Designing a helical minibinder for a hemerythrin-like protein

The site on this hemerythrin-like domain-containing protein from Bacteroidota poses a problem of mixed chemistry. Its helices present hydrophobic patches among charged, largely acidic side chains, so a binder must cover the greasy parts without stranding charges away from water. All structures and binding effects described here are computed, and none is measured.

Target sequence: MTLTEGLIQEHNAIEEMLSIMRKIAGNIEKDKEFDTKDVEKIIDFLRTFADKCHHGKEETALFPALVLTGISEDNDRVDVMLQEHNIGRGYINGLISGVEDYKKNFANSYGLVSACLTNYVNLLHSHIQKEEDVLFPMANKVLSEQKRIEILEQFEIIEEVVMGHGDIEQYHELLKQLKIKYIDSASQ

Starting binder, 67 residues: MKKLTKAIKVLFYAFVYALFLALDELEDIEKSDPDEIPEYIERFKKAFKLMEESYLELVELIDEEDD

Modelled complex:
Amino acid sequence: MTLTEGLIQEHNAIEEMLSIMRKIAGNIEKDKEFDTKDVEKIIDFLRTFADKCHHGKEETALFPALVLTGISEDNDRVDVMLQEHNIGRGYINGLISGVEDYKKNFANSYGLVSACLTNYVNLLHSHIQKEEDVLFPMANKVLSEQKRIEILEQFEIIEEVVMGHGDIEQYHELLKQLKIKYIDSASQ
Amino acid sequence: MKKLTKAIKVLFYAFVYALFLALDELEDIEKSDPDEIPEYIERFKKAFKLMEESYLELVELIDEEDD
Repeated sequence: MTLTEGLIQEHNAIEEMLSIMRKIAGNIEKDKEFDTKDVEKIIDFLRTFADKCHHGKEETALFPALVLTGISEDNDRVDVMLQEHNIGRGYINGLISGVEDYKKNFANSYGLVSACLTNYVNLLHSHIQKEEDVLFPMANKVLSEQKRIEILEQFEIIEEVVMGHGDIEQYHELLKQLKIKYIDSASQ
Repeated sequence: MKKLTKAIKVLFYAFVYALFLALDELEDIEKSDPDEIPEYIERFKKAFKLMEESYLELVELIDEEDD
């Protein structure tokens, strides 16, 4: 499996979560309430699977390799992707704060949660498209076979450190359960 | 020099990310069962190696610009 194929598979899982988050945000706008345990589990997925592991692999292994090729256009694109990762981290922090406020019954706290969900979804959907349509094809073009092997070895280390044994399976099961609750039940 | 500045920024973020990975393993050691400590130490060493590699890439970049 090539390095970008693995990243794209992770993008598919993230996109599934984005669909769930969009549905939850819509429900919050309508109902002014949400299941705090579900949103807390989503926050864990975003911080660990999407950010610490997936973005960590990009930021620690892929992006450095791209900027070291010396192609100026690559540096600009990588810098934009890095900035968007940081903006996404801001929305995750907003989610955490909003859930805390909601548990304390602070006024309009559900609105902050809904807004952060929506903003994260819109950001990451566009971000993923830019990576898959532009950055990854560029990476496949400019990186040597030897460099791709080195990046894959670094990915494995990051996956082992962040996910360990069994952690990925809990996130797959979470996606399955949330899809049933928010997507499949709503399709009627 | 905007090109160099962006490359330095990217490599610095890589270094910091690897540092935080290593620190997380150390924090987990404090909370872990004794039987798990060898695994945390091994993961710490791996994260630390990533951090060293990011440092060496940064040094190589700086040395290339001095030529």

The binder uses two helices. On the first, Val10 and Leu11 cover the target's patch around Pro64, while Lys6, Lys9 and Asp24 form salt bridges. The second runs along target residues Gln154 to Val161.

The first variant, Tyr13→Phe, is predicted to be damaging. The first-helix ring still rests on the target's Leu82, but without its hydroxyl it cannot hydrogen-bond to Asn86, and binder Lys6 also leaves the target's Asn75. The position seems to benefit from a polar group. The starting design stays.

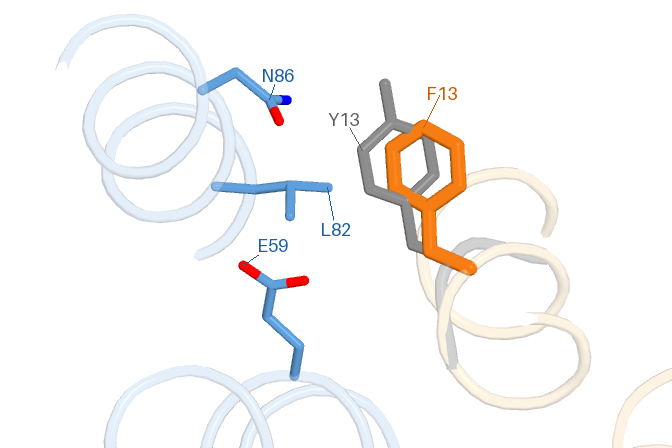
Tyr13→Phe beside target Glu59, Leu82 and Asn86, with the old side chain gray, the new one orange and target residues blue. The close-ups each come from a single predicted structure, whose polar contacts are dashed; the text goes by what most predictions agree on, which may be fewer bonds.

With Glu39→Asp, predicted binding is essentially unchanged. This second-helix glutamate only grazes the target's His165, so little is lost when the shorter aspartate makes no lasting contact. The mutation is not kept.

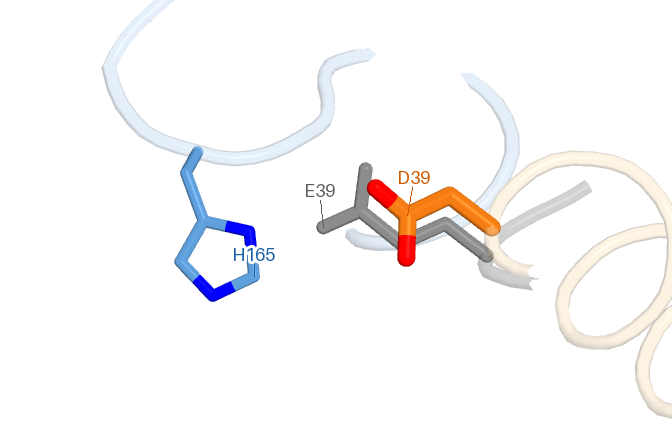
Glu39→Asp near target His165.

Tyr13→Leu/Ala14→His/Glu57→Gln makes the modelled interaction much weaker and is dropped. No reliable binding mode emerges, so only the old contacts are informative. Leucine cannot replace Tyr13's hydrogen bond, histidine may crowd the spot where Ala14 meets the target's Thr60, and glutamine cannot form Glu57's salt bridge to target Lys147. Any of these could contribute.

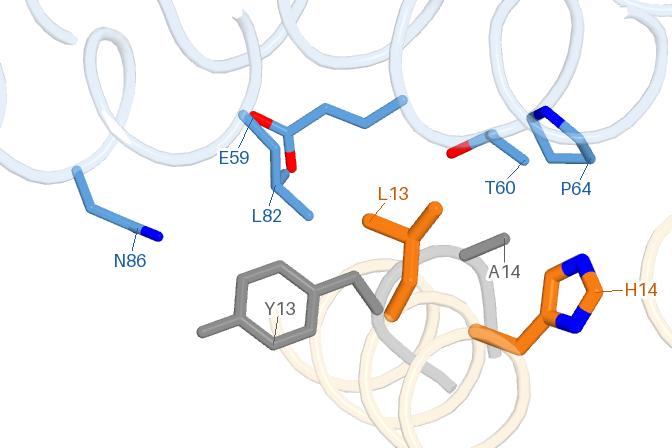
Ala14→His and Tyr13→Leu, overlaid on the earlier design's pose, with target Glu59, Thr60, Pro64, Leu82 and Asn86.

Glu57→Gln alone is predicted to be tolerated, with no gain, and is set aside. Late in the second helix, glutamine keeps the contact with target Leu68 and gives up the Lys147 salt bridge. That ion pair appears dispensable, which shifts suspicion for the previous result toward binder positions 13 and 14.

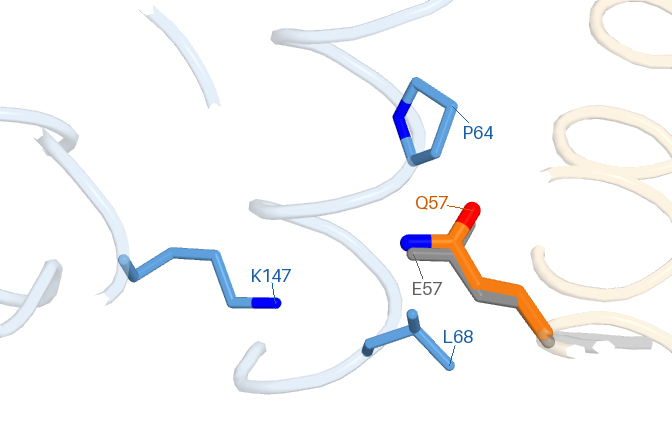
Glu57→Gln with target Pro64, Leu68 and Lys147.

For Val10→Glu/Glu25→Leu/Glu39→Phe, predicted affinity is far lower, and the variant is discarded. It has no dependable docked structure. Val10 normally nestles among the target's Phe63, Pro64, Val67 and Val78, where a carboxylate would lose its water without finding a partner. That is the likeliest cause, although the mutations beside target Val161 and His165 are not separated from it.

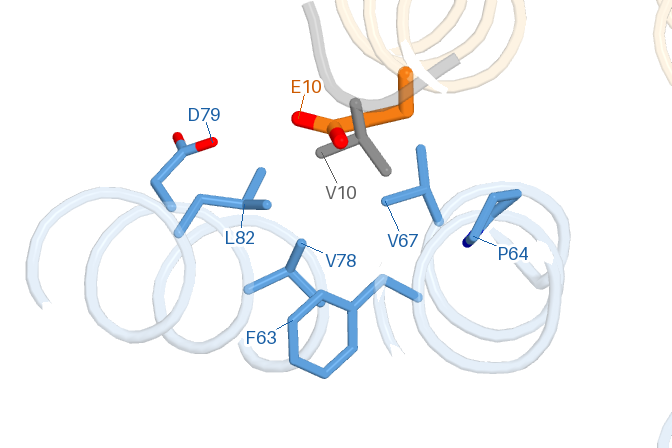
Val10→Glu among target Phe63, Pro64, Val67, Val78, Asp79 and Leu82.

Ala7→Lys/Phe12→Tyr/Tyr17→Phe outperforms the starting design in silico and becomes the best design so far. All three lie on the first helix. Lys7 keeps alanine's contact with target Val67 and reaches Asn75, which Lys6 releases. Phe17 lies against target Lys52 and Gly56 as tyrosine did, and position 12 stays off the interface. Elsewhere, binder Arg43 gains a hydrogen bond to His165 and Glu57 leaves Leu68. Lysine's long aliphatic stem may suit the edge of the hydrophobic patch, but the credit cannot be divided.

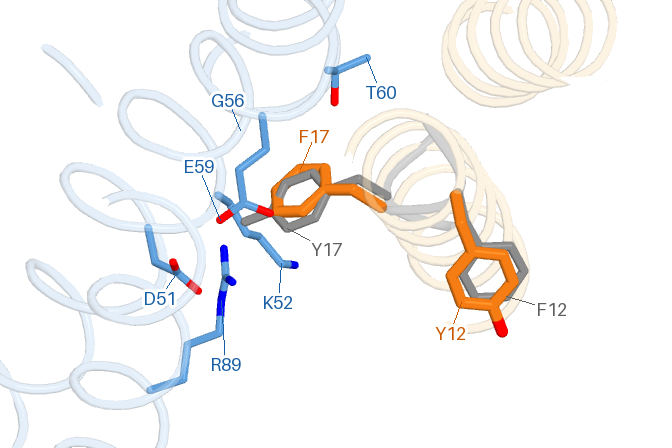
Tyr17→Phe and Phe12→Tyr, with target Asp51, Lys52, Gly56, Glu59, Thr60 and Arg89.

Tyr13→Asn is predicted to be advantageous and is carried forward. In this background the tyrosine contacts target Leu82 but no longer bonds to Asn86. Asparagine preserves that packing and adds a hydrogen bond to the target's Glu59. Taken with the phenylalanine result, this suggests that a well-placed hydrogen-bond donor matters more here than an aromatic ring.

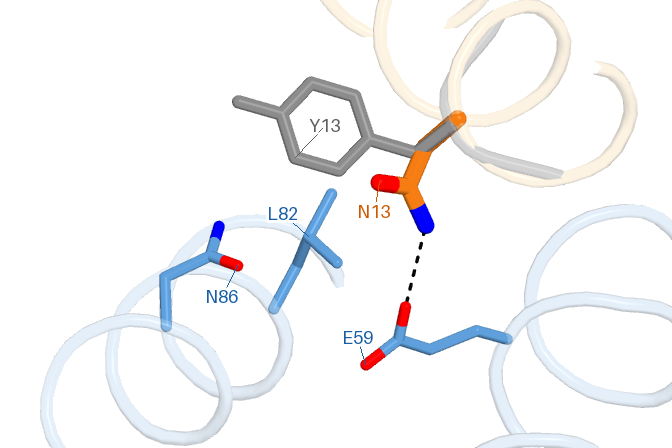
Tyr13→Asn with target Glu59, Leu82 and Asn86.

Predicted binding is reduced by Lys6→Arg/Tyr40→His/Leu50→Phe, so the best design so far stands. Arg6 retains the salt bridge to target Asp76 but loses the packing against Asp79, and binder Lys9 loses its salt bridge to that same aspartate. On the second helix, His40 gives up tyrosine's contact with target His165, while Phe50 trades Ile157 for Thr60, which binder Phe17 now also touches. Loosening around Asp79 is one plausible cost among several.

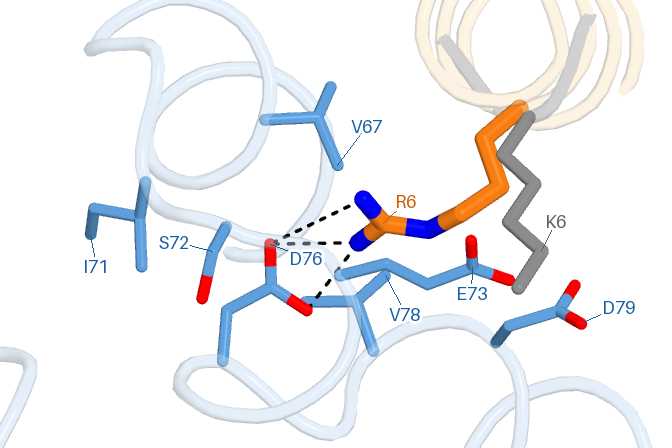
Lys6→Arg with target Val67, Ile71, Ser72, Glu73, Asp76, Val78 and Asp79.

The modelled interaction gets stronger with Leu4→Met/Glu25→Leu/Glu60→Lys, the new best design so far. Binder positions 4 and 60 make no steady contact before or after. Leu25, on the first helix, only brushes target Val161 and loses glutamate's hydrogen bond to His165. The gains lie elsewhere: binder Phe17 adds target Thr60 and Arg89, and Leu21 settles on Val161. Meanwhile binder Ala14 eases off Thr60, and Tyr40 and Arg43 stop packing on His165. The mutated residues' own contacts do not explain the improvement, though removing two negative charges may help against an acidic surface.

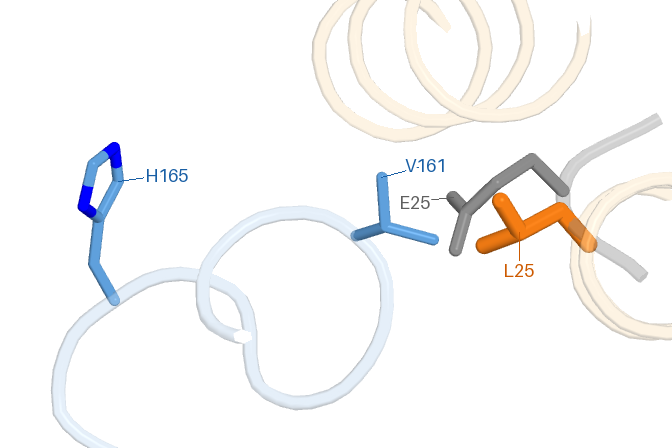
Glu25→Leu near target Val161 and His165.

In this background, Glu57→Gln leaves predicted affinity about level and is not adopted. Glutamate skims the target's Leu68, and glutamine skims both Leu68 and Pro64, as expected of a peripheral position.

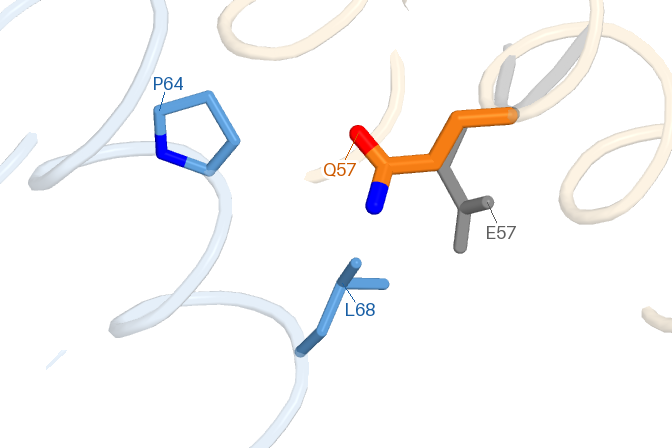
Glu57→Gln beside target Pro64 and Leu68.

Leu23→Asp/Glu39→Asp/Ile41→Thr is predicted to be tolerated, but brings no advantage and is left behind. Binder positions 23 and 41 do not engage the target with either side chain, and position 39 remains at the fringe of His165. Binder Leu50 loses its contact with target Ile157 at no evident cost.

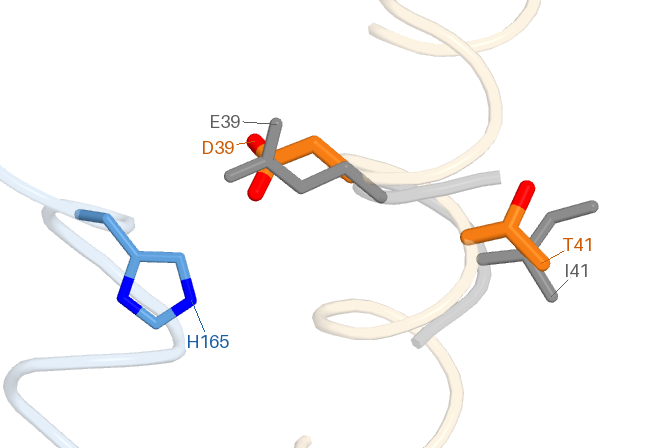
Glu39→Asp and Ile41→Thr, with target His165.

Lys9→Arg/Leu11→Ile/Ala18→Thr performs about as well in silico as the best design so far, which is retained. Along the first helix, Arg9 keeps the salt bridge to target Asp79 and adds packing there, Ile11 covers Pro64 and Leu68 as leucine did, and Thr18 newly reaches Thr60. Conservative replacements seem to fit, but extra contacts need not raise predicted affinity.

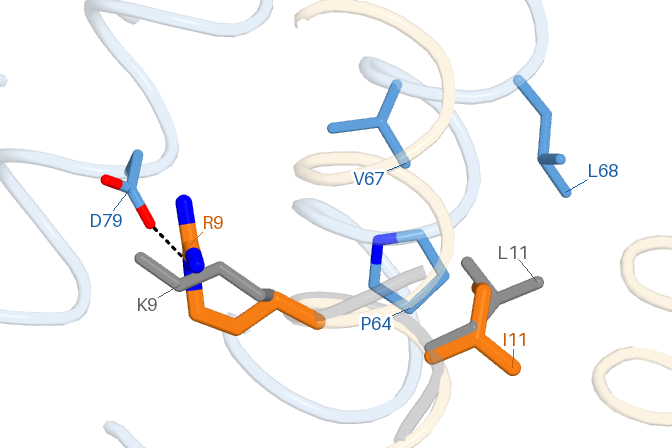
Leu11→Ile and Lys9→Arg with target Pro64, Val67, Leu68 and Asp79.

Lys6→Ala/Ala14→Asp/Ala47→Glu is predicted to be severely damaging and is rejected. The binder cannot be placed with any certainty. Alanine removes Lys6's salt bridge to target Asp76 and its packing on Asn75 and Asp79. Asp14 would bring a negative charge close to the target's Glu59, and Glu47 would put another where alanine meets Val161. Repulsion and buried charge are both plausible, but no single mutation is isolated.

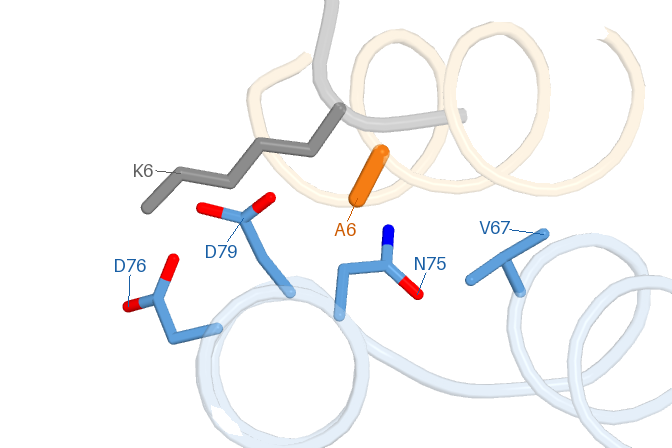
Lys6→Ala, overlaid on the earlier design's pose, with target Val67, Asn75, Asp76 and Asp79.

Glu39→Asp on its own again leaves predicted binding unchanged and is not retained. Both acids make only glancing contact with the target's His165, so their length seems immaterial.

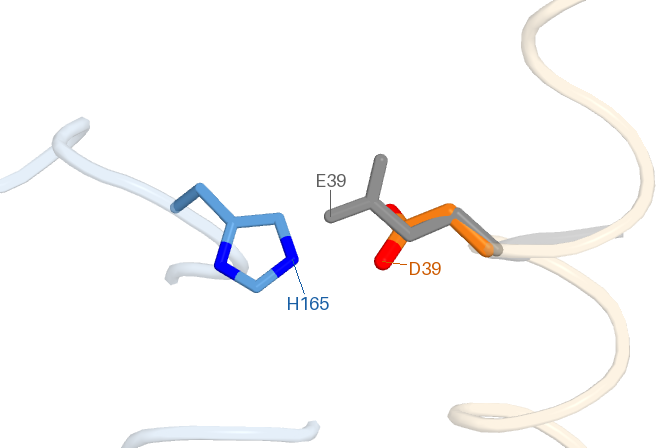
Glu39→Asp alongside target His165.

Lys7→Phe/Asp24→Glu/Leu25→Tyr underperforms badly in silico and is not taken up. Yet Phe7 holds target Val67 and adds Asn75, Glu24 keeps the Lys52 salt bridge, and Tyr25 packs on Val161 and hydrogen-bonds to the backbone of Val161 and Val162. Binder Ala14 and Lys46 also gain packing. Against this, binder Lys6 slips off target Asp79, and Phe17 loses Glu59 and Arg89. Bulkier residues at both ends of the first helix may unseat its middle, but the contacts do not readily explain so large a drop.

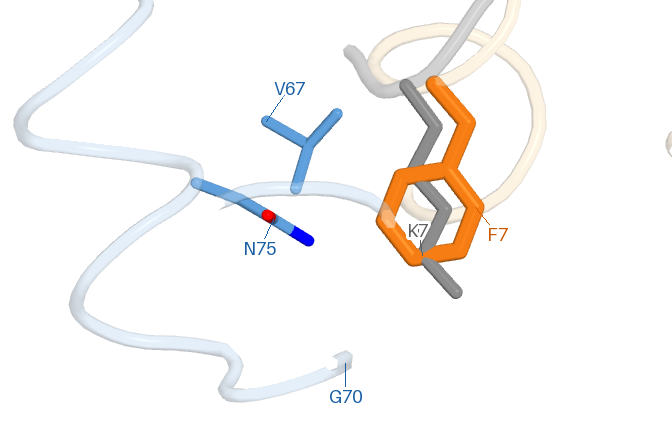
Lys7→Phe with target Val67, Gly70 and Asn75.

The best design overall carries Leu4→Met/Ala7→Lys/Phe12→Tyr/Tyr13→Asn/Tyr17→Phe/Glu25→Leu/Glu60→Lys. Its predicted binding is greatly improved over the start, and its interface is modelled with confidence.

Final binder: MKKMTKKIKVLYNAFVFALFLALDLLEDIEKSDPDEIPEYIERFKKAFKLMEESYLELVKLIDEEDD

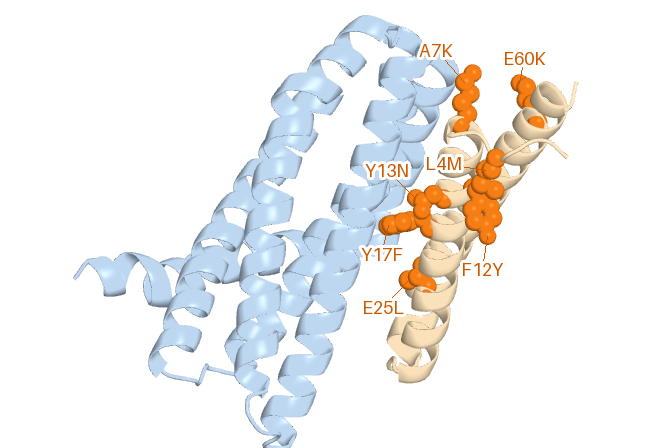
The final complex, with the target pale blue, the binder pale orange and the side chains that differ from the start as orange spheres.

The predictions favor a binder whose first helix carries most of the interface. Aliphatic side chains at binder positions 10 and 11 cover the target's Phe63, Pro64, Val67, Leu68 and Val78, with Lys7 at the edge. Positive charges at 6 and 9 meet target Asp76 and Asp79, and an acid at 24 meets Lys52. Position 13 suits a small hydrogen-bond donor facing Glu59, the only gain traced to a single mutation. Binder Phe17 spreads across target Lys52, Gly56, Glu59, Thr60 and Arg89, with Leu21 bridging Lys52 and Val161. On the second helix, Arg43 bonds to the target backbone from Glu160 to Val162, Lys46 pairs with Glu160, and Ala47 and Leu50 cover Val161, Ile157 and Ile158.

The predictions argue against a purely hydrophobic residue at binder position 13. Less certainly, since these mutations came in groups, they disfavor acids at 10, 14 and 47, a bulky residue at 14, replacing Lys6, and aromatic rings at 7, 25 and 50. Conservative changes at 39 and 57 are expected to make little difference.